Researcher: What surface of the target, a VOC domain-containing protein, does this minibinder cover?

Modeller: It covers a stretch of beta strands, the adjoining loops and the start of a helix, where hydrophobic side chains lie among charged ones. The structures and binding effects discussed here are computed, and none has been tested experimentally.

Researcher: The target sequence is: MTFIRRFDHVGITVSDLEAVTAFFVSLGLEADRKMAVEGEFLDTVIGMTDARTEIVMLRPPGGGTTLELSSFTRPDHLPGSPAAPANELGLRNVAFEVHDLQAAVDHAVVDGYGLVGGIGEYEGEWRMAYVRGPEGIIVSLAERIEK

The starting binder is: RSYQSRVFDIMADDLGEEGSISHGAFVFAYHILQYLDDNPDVSAEERQRLVDEMVEVLRKQGFSEEALAAVRAQFQ

Predicted structure:
Amino acid sequence: MTFIRRFDHVGITVSDLEAVTAFFVSLGLEADRKMAVEGEFLDTVIGMTDARTEIVMLRPPGGGTTLELSSFTRPDHLPGSPAAPANELGLRNVAFEVHDLQAAVDHAVVDGYGLVGGIGEYEGEWRMAYVRGPEGIIVSLAERIEK
Amino acid sequence: RSYQSRVFDIMADDLGEEGSISHGAFVFAYHILQYLDDNPDVSAEERQRLVDEMVEVLRKQGFSEEALAAVRAQFQ
């Protein structure tokens, strides 16, 4: 018997919900309509009083684990660590397999973002990079090189 | 389009810019819709039962009967 049945989603608290949503959509995720949530269930779960947040769910192509972006309207969000290096304790990144890593990186650069480091290649089989997106969010992008 | 996307459009339209839904109701609907999207071969009876449960939760939240009918219509 185990407790976890499935990996449901990862939550990310953000300040600019529209900008962060647009970033993930540009990488190929699908965004649902924004909705505001509140109530005693929320308050109990997150340990707050009279909390209110706006939520956007993001789905990858082909299904699977989703992202939940949450922007608090009550109380206001607290500052994060937008410059956190990869070795700062805590949740480090969300990771995606992509079709064309160089194109995804180039697209992110056009949008004003950049790499945490460089593009790595392993044995001609994989390429990978950490992109630092909006609000310092790190996405790990990996491409399997076809044989 | 996914069931989740279509139903969330209807819910968001009915709530309007200033409306909100209880977090528990949101979570309940989200999980039913995610399950139905991930399992397209569930029986018509199971789908109907889950849709009925979701619609009743949404009705208790004060969604309009027009919105509830539109939600049901997504499942035929």
């Amino acid at each position: 018997m185990t407790f976890i049945r499935r990996f449901d989603h990862v939550g990310i608290t953000v300040s600019d919900l529209e900008a962060v949503t647009a970033f993930f959509v540009s990488l190929g995720l699908e965004a649902d309509r924004k909705m505001a949530v509140e109530g005693e269930f929320l308050d109990t779960v997150i340990g707050m009083t009279d909390a209110r947040t706006e939520i956007v769910m993001l789905r990858p192509p082909g299904g699977g684990t989703t992202l939940e972006l949450s922007s608090f309207t009550r109380p206001d969000h607290l500052p994060g660590s937008p410059a956190a290096p990869a070795n700062e304790l805590g949740l480090r990144n969300v990771a995606f397999e992509v079709h064309d890593l160089q194109a995804a990186v180039d697209h992110a650069v056009v949008d004003g973002y950049g790499l945490v480091g460089g593009i790595g290649e392993y044995e001609g089989e994989w390429r990978m990079a950490y992109v630092r997106g909006p609000e310092g969010i790190i996405v790990s992008l990996a491409e399997r090189i076809e044989k | 389009r996914s069931y989740q996307s279509r139903v969330f459009d209807i819910m968001a339209d009915d709530l309007g810019e200033e409306g909100s839904i209880s977090h528990g109701a949101f979570v309940f609907a989200y999980h039913i819709l995610q399950y139905l999207d991930d399992n397209p071969d569930v029986s018509a009876e199971e789908r109907q039962r889950l849709v009925d449960e979701m619609v009743e939760v949404l009705r208790k939240q004060g969604f309009s009967e027009e919105a509830l009918a539109a939600v049901r219509a997504q499942f035929q």

What does S20V/D38N do to the binder?

Modeller: Predicted binding is essentially unchanged. In the loop between the binder's first two helices, Val20 gives up serine's hydrogen bond to target Glu38 but adds packing on Val37. In helix 2, Asn38 loses the salt bridge to target Arg6. These effects may offset each other or simply be small, and the starting binder remains the working design.

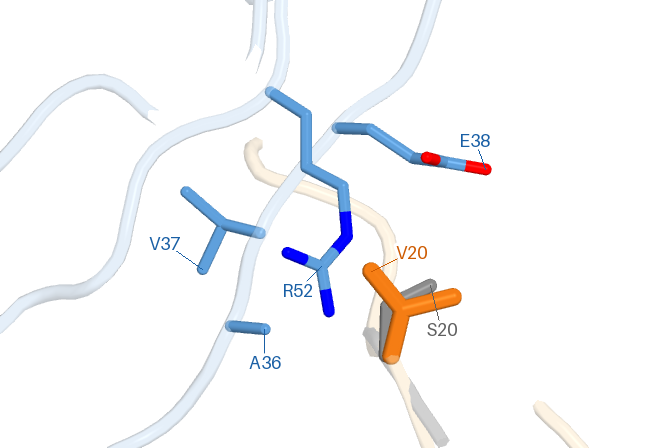
S20V beside target Ala36, Val37 and Glu38, with the old side chain gray, the new one orange and target residues blue. Throughout, dashed lines are the polar contacts of just the one model drawn; the text goes by what most predictions agree on, which may be fewer bonds.

Researcher: And S20E?

Modeller: That gives a predicted loss. Glu20 forms a salt bridge with target Arg52, but replaces the hydrogen bond to target Glu38 with a close approach of like charges. Repulsion probably outweighs the new bridge.

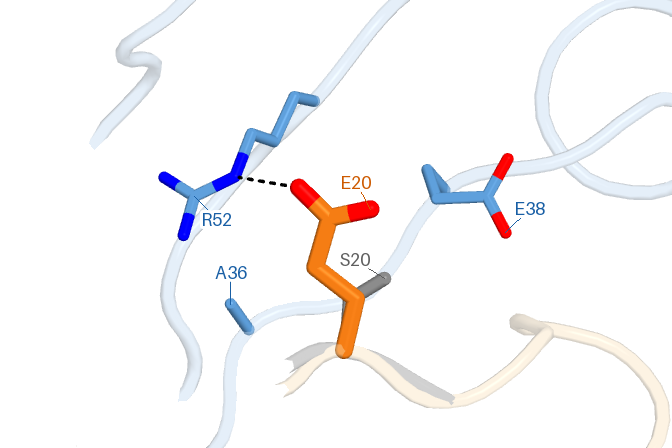
S20E with target Ala36, Glu38 and Arg52.

Researcher: How does A12W, in helix 1, fare?

Modeller: It is also a predicted loss. Trp12 reaches target Lys34 as well as Arg33, but binder Leu15 leaves target Met35, and Arg33's salt bridge shifts from binder Asp13 to Asp9. The bulky ring may unseat the helix.

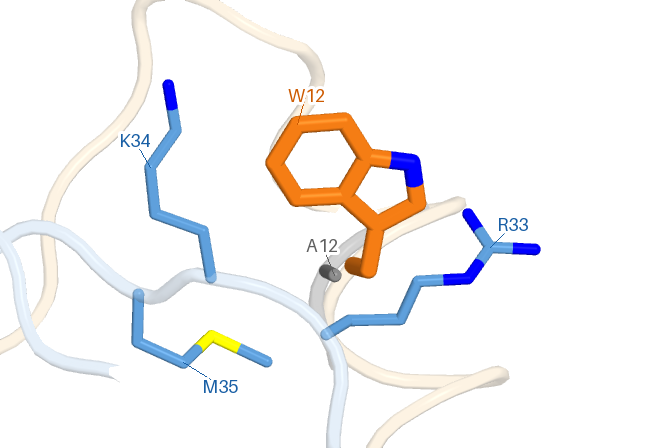
A12W with target Arg33, Lys34 and Met35.

Researcher: What about H23Y/F26Y, in helix 2?

Modeller: The pair brings a predicted gain and becomes the working design. Tyr23 keeps histidine's packing on target Val37, Phe41 and Leu42 and its backbone hydrogen bond with Glu38, and adds Ile55. Tyr26 stays on target Met35, Val37 and Ile55 but leaves Met57, while binder Asp38 loses its salt bridge. Fuller coverage of the hydrophobic patch is a plausible cause, though neither mutation can be credited alone.

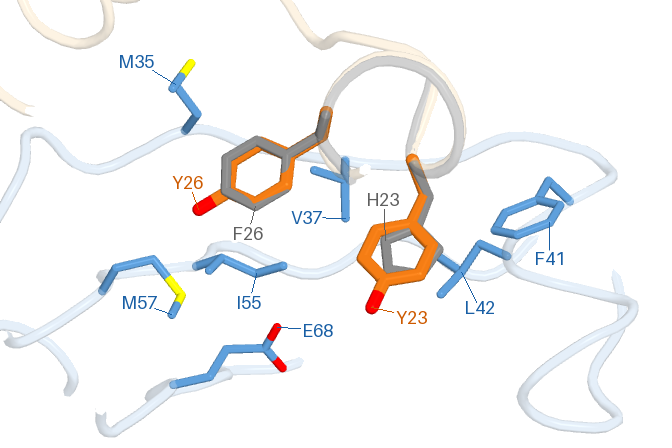
H23Y/F26Y with target Met35, Val37, Phe41, Leu42, Ile55 and Met57.

Researcher: What happens with A12L/I21K?

Modeller: The predicted loss is large, and the binder can no longer be placed reliably. Previously, Ala12 rested on target Arg33 and Ile21 made backbone hydrogen bonds with target Ala36 and Glu38. Leucine might crowd the helix, or lysine might unsettle the loop, but there are no dependable new contacts to judge by.

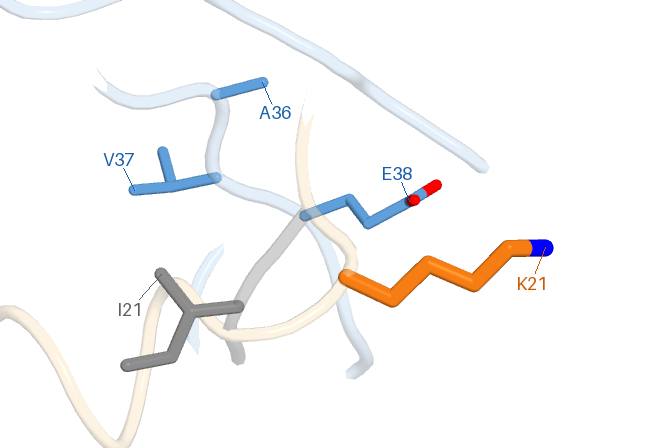
I21K laid onto the earlier design's pose, beside target Ala36, Val37 and Glu38.

Researcher: And F8L/H31Y?

Modeller: Another large predicted loss. In helix 1, Phe8 lies against target Asp32 and Met35, whereas the smaller Leu8 keeps only Asp32. In helix 2, Tyr31 retains histidine's hydrogen bond to target Asp8 and adds packing there. Losing Met35 may matter, but nearby polar contacts also rearrange, and the two mutations cannot be separated.

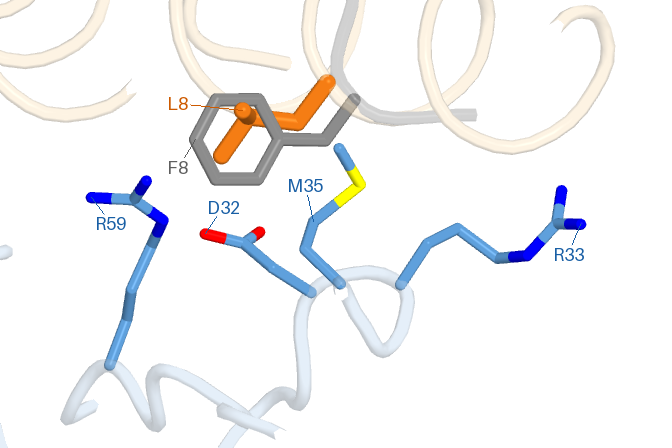
F8L with target Asp32, Arg33, Met35 and Arg59.

Researcher: What does S22D do, just before helix 2?

Modeller: It yields a predicted gain and joins the working design. Ser22 only grazes target Glu38, and Asp22 is just as lightly in touch with Glu38 through Phe41, so the contacts don't explain it. Aspartate often caps the start of a helix well, which could steady the binder here.

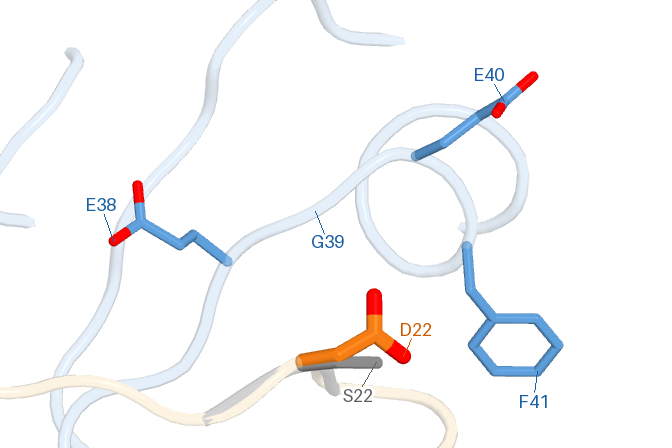
S22D with target Glu38, Gly39, Glu40 and Phe41.

Researcher: How about Y30R, further along helix 2?

Modeller: This is a predicted gain, and Arg30 is carried forward. Tyr30 made hydrogen bonds to target Asp8 and Thr66. Arginine trades them for a salt bridge with Glu68 while still packing on Met57, although binder His31 and Gln34 lose their hydrogen bonds. A long chain with a positive tip seems to suit a methionine with acids nearby.

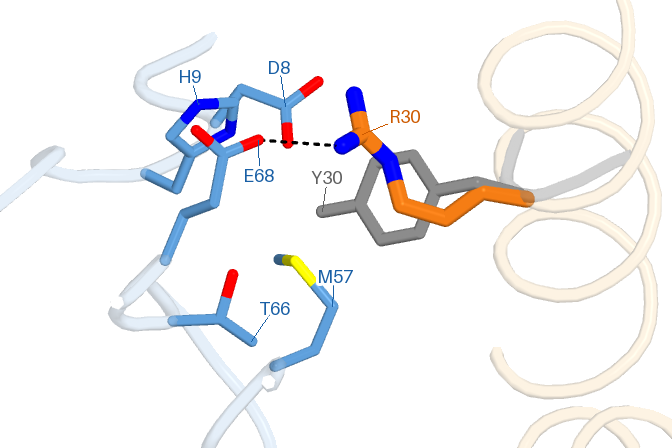
Y30R with target Asp8, Met57, Thr66 and Glu68.

Researcher: And R30H?

Modeller: Histidine brings a predicted loss. It makes a hydrogen bond to target Asp8 but loses both Met57 and Glu68. Being shorter and mostly neutral, it probably cannot supply arginine's reach or charge.

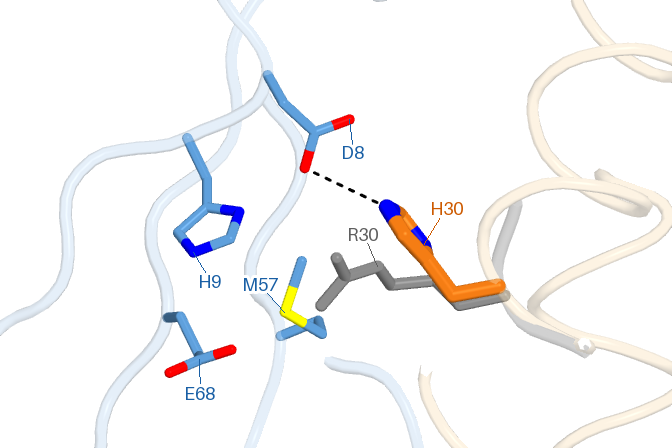
R30H with target Asp8, Met57 and Glu68.

Researcher: What does F8E do?

Modeller: The result is a large predicted loss. Glu8 loses phenylalanine's contact with target Met35 and puts a negative charge beside target Asp32. Lost hydrophobic packing and repulsion likely both contribute.

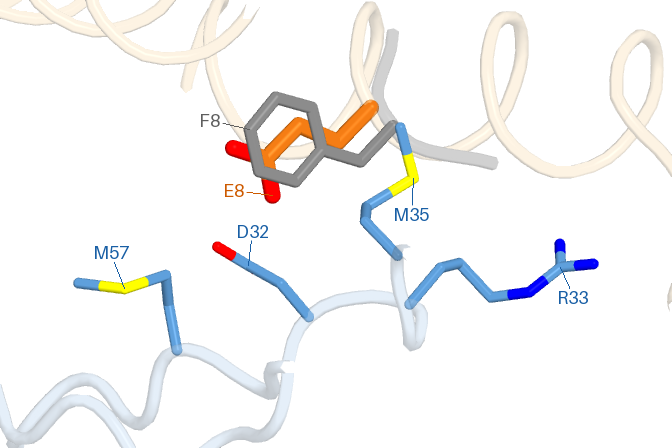
F8E with target Asp32, Arg33 and Met35.

Researcher: How does Y26R compare?

Modeller: It too suffers a large predicted loss. Tyr26 sits against target Met35, Val37 and Ile55, which Arg26 merely brushes, and several helix 1 contacts disappear. A flexible, charged chain appears a poor substitute for a ring on this nonpolar surface.

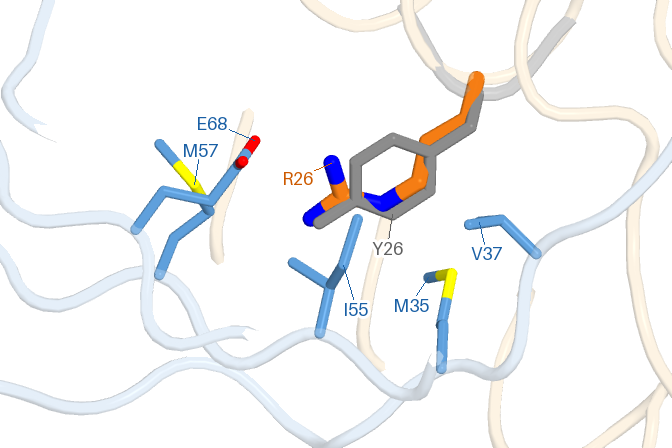
Y26R with target Met35, Val37 and Ile55.

Researcher: What about G24N, early in helix 2?

Modeller: The models give a large predicted loss. Gly24 hardly meets target Phe41, while Asn24 presses against it, and binder Arg30 switches from target Glu68 to Asp8. There may be too little room for the new side chain, so the added contact could reflect crowding.

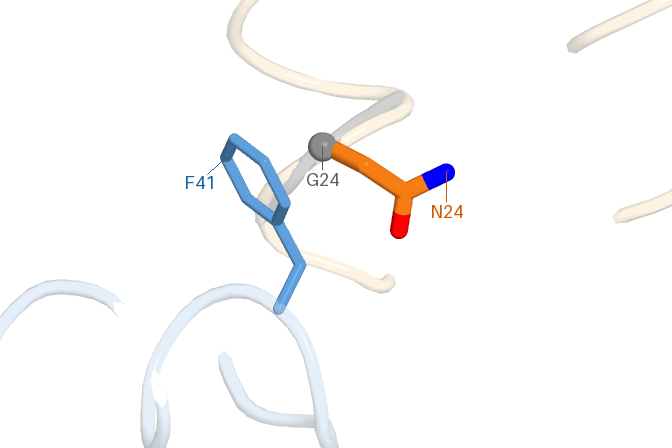
G24N beside target Phe41.

Researcher: And F8Y?

Modeller: That single hydroxyl causes a large predicted loss. Tyr8 still packs on target Asp32 and Met35, but binder Gln4 loses its hydrogen bond to Asp32, and Arg30 leaves target Met57 and Glu68 for Asp8. The hydroxyl may fit poorly and shift the binder. Together with glutamate, this suggests position 8 needs a fully nonpolar side chain.

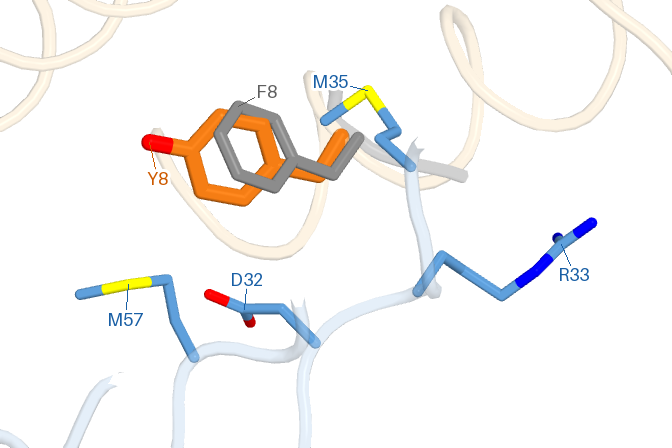
F8Y with target Asp32, Met35 and Met57.

Researcher: What comes of R1Q/Q34E?

Modeller: There is no clear predicted change, so the working design stays. Arg1 only skims target Glu30, and Gln1 has no lasting contact. Glu34 puts a like charge near target Asp8, which Gln34 scarcely touched, while binder Arg30 and His31 engage that aspartate, perhaps compensating. Arg30 leaves Glu68 here too, so that switch alone is unlikely to explain the losses with G24N and F8Y.

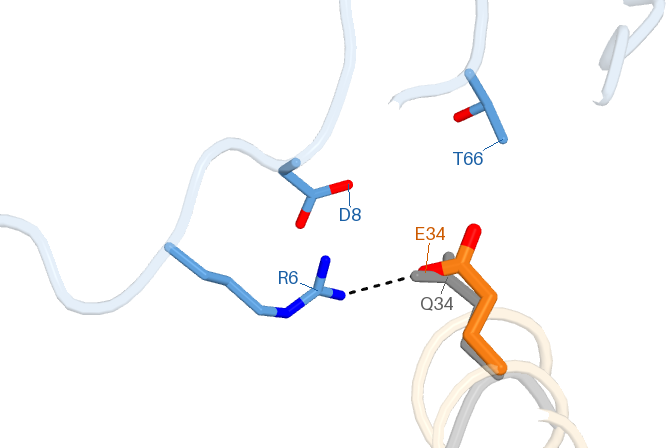
Q34E with target Arg6, Asp8 and Thr66.

Researcher: How does Q4F/A73E fare?

Modeller: It comes out as a predicted loss. In helix 1, Phe4 replaces a hydrogen bond to target Asp32 with packing on Asp32, Met57 and Arg59, while binder Phe8, Asp9 and Leu15 each lose a contact. The ring may displace the helix. Position 73, in helix 4, has no steady target contact either way, though an indirect effect is possible.

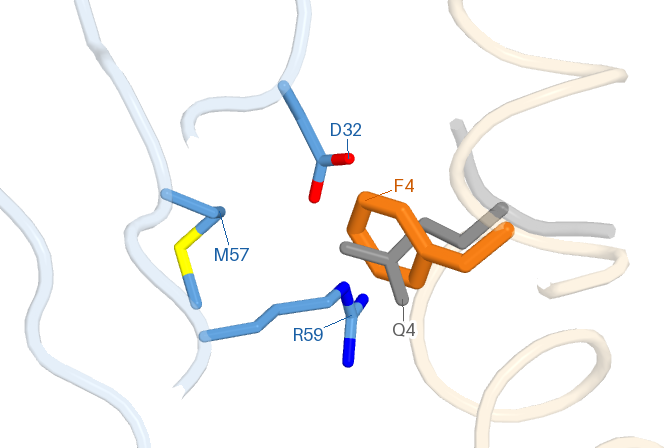
Q4F with target Asp32, Met57 and Arg59.

Researcher: And D22I?

Modeller: Isoleucine produces a large predicted loss. Like Asp22, it hardly engages the target, only brushing Glu38 and Gly39. Its side chain cannot cap a helix as serine's and aspartate's can, so the cause may lie in the binder's own shape.

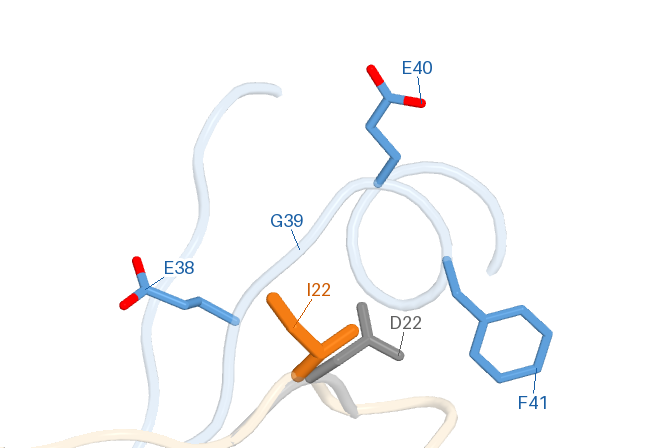
D22I with target Glu38, Gly39, Glu40 and Phe41.

Researcher: Which candidate is best overall?

Modeller: The one carrying S22D/H23Y/F26Y/Y30R, which has a confidently modelled interface and a large predicted gain over the start.

Its sequence is: RSYQSRVFDIMADDLGEEGSIDYGAYVFARHILQYLDDNPDVSAEERQRLVDEMVEVLRKQGFSEEALAAVRAQFQ

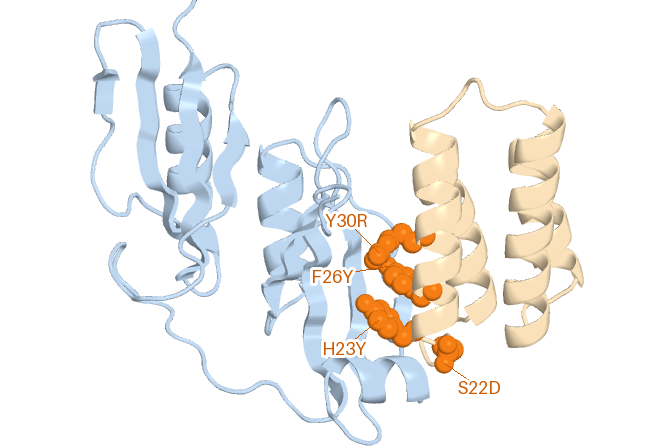
The final complex, with the target pale blue, the binder pale orange and side chains that differ from the start as orange spheres.

Researcher: What does this target want from a binder?

Modeller: The predictions favor aromatic rings over its hydrophobic patch: binder Phe8 on Met35, Tyr23 on Val37, Phe41, Leu42 and Ile55, and Tyr26 on Met35, Val37 and Ile55. They favor a long, positive side chain at binder position 30, reaching target Met57 and Glu68, and aspartate at 22, possibly as a helix cap. Backbone hydrogen bonds from binder residues 21 and 23 to target Ala36 and Glu38 complete the core.

They disfavor bulk at binder positions 12 and 24, a polar group at 8, arginine at 26, isoleucine at 22 and glutamate at 20. Keeping Gln4 also looks prudent, though that evidence comes from a paired mutation. On this surface, an added contact seems to help only when the surrounding packing and charges accommodate it.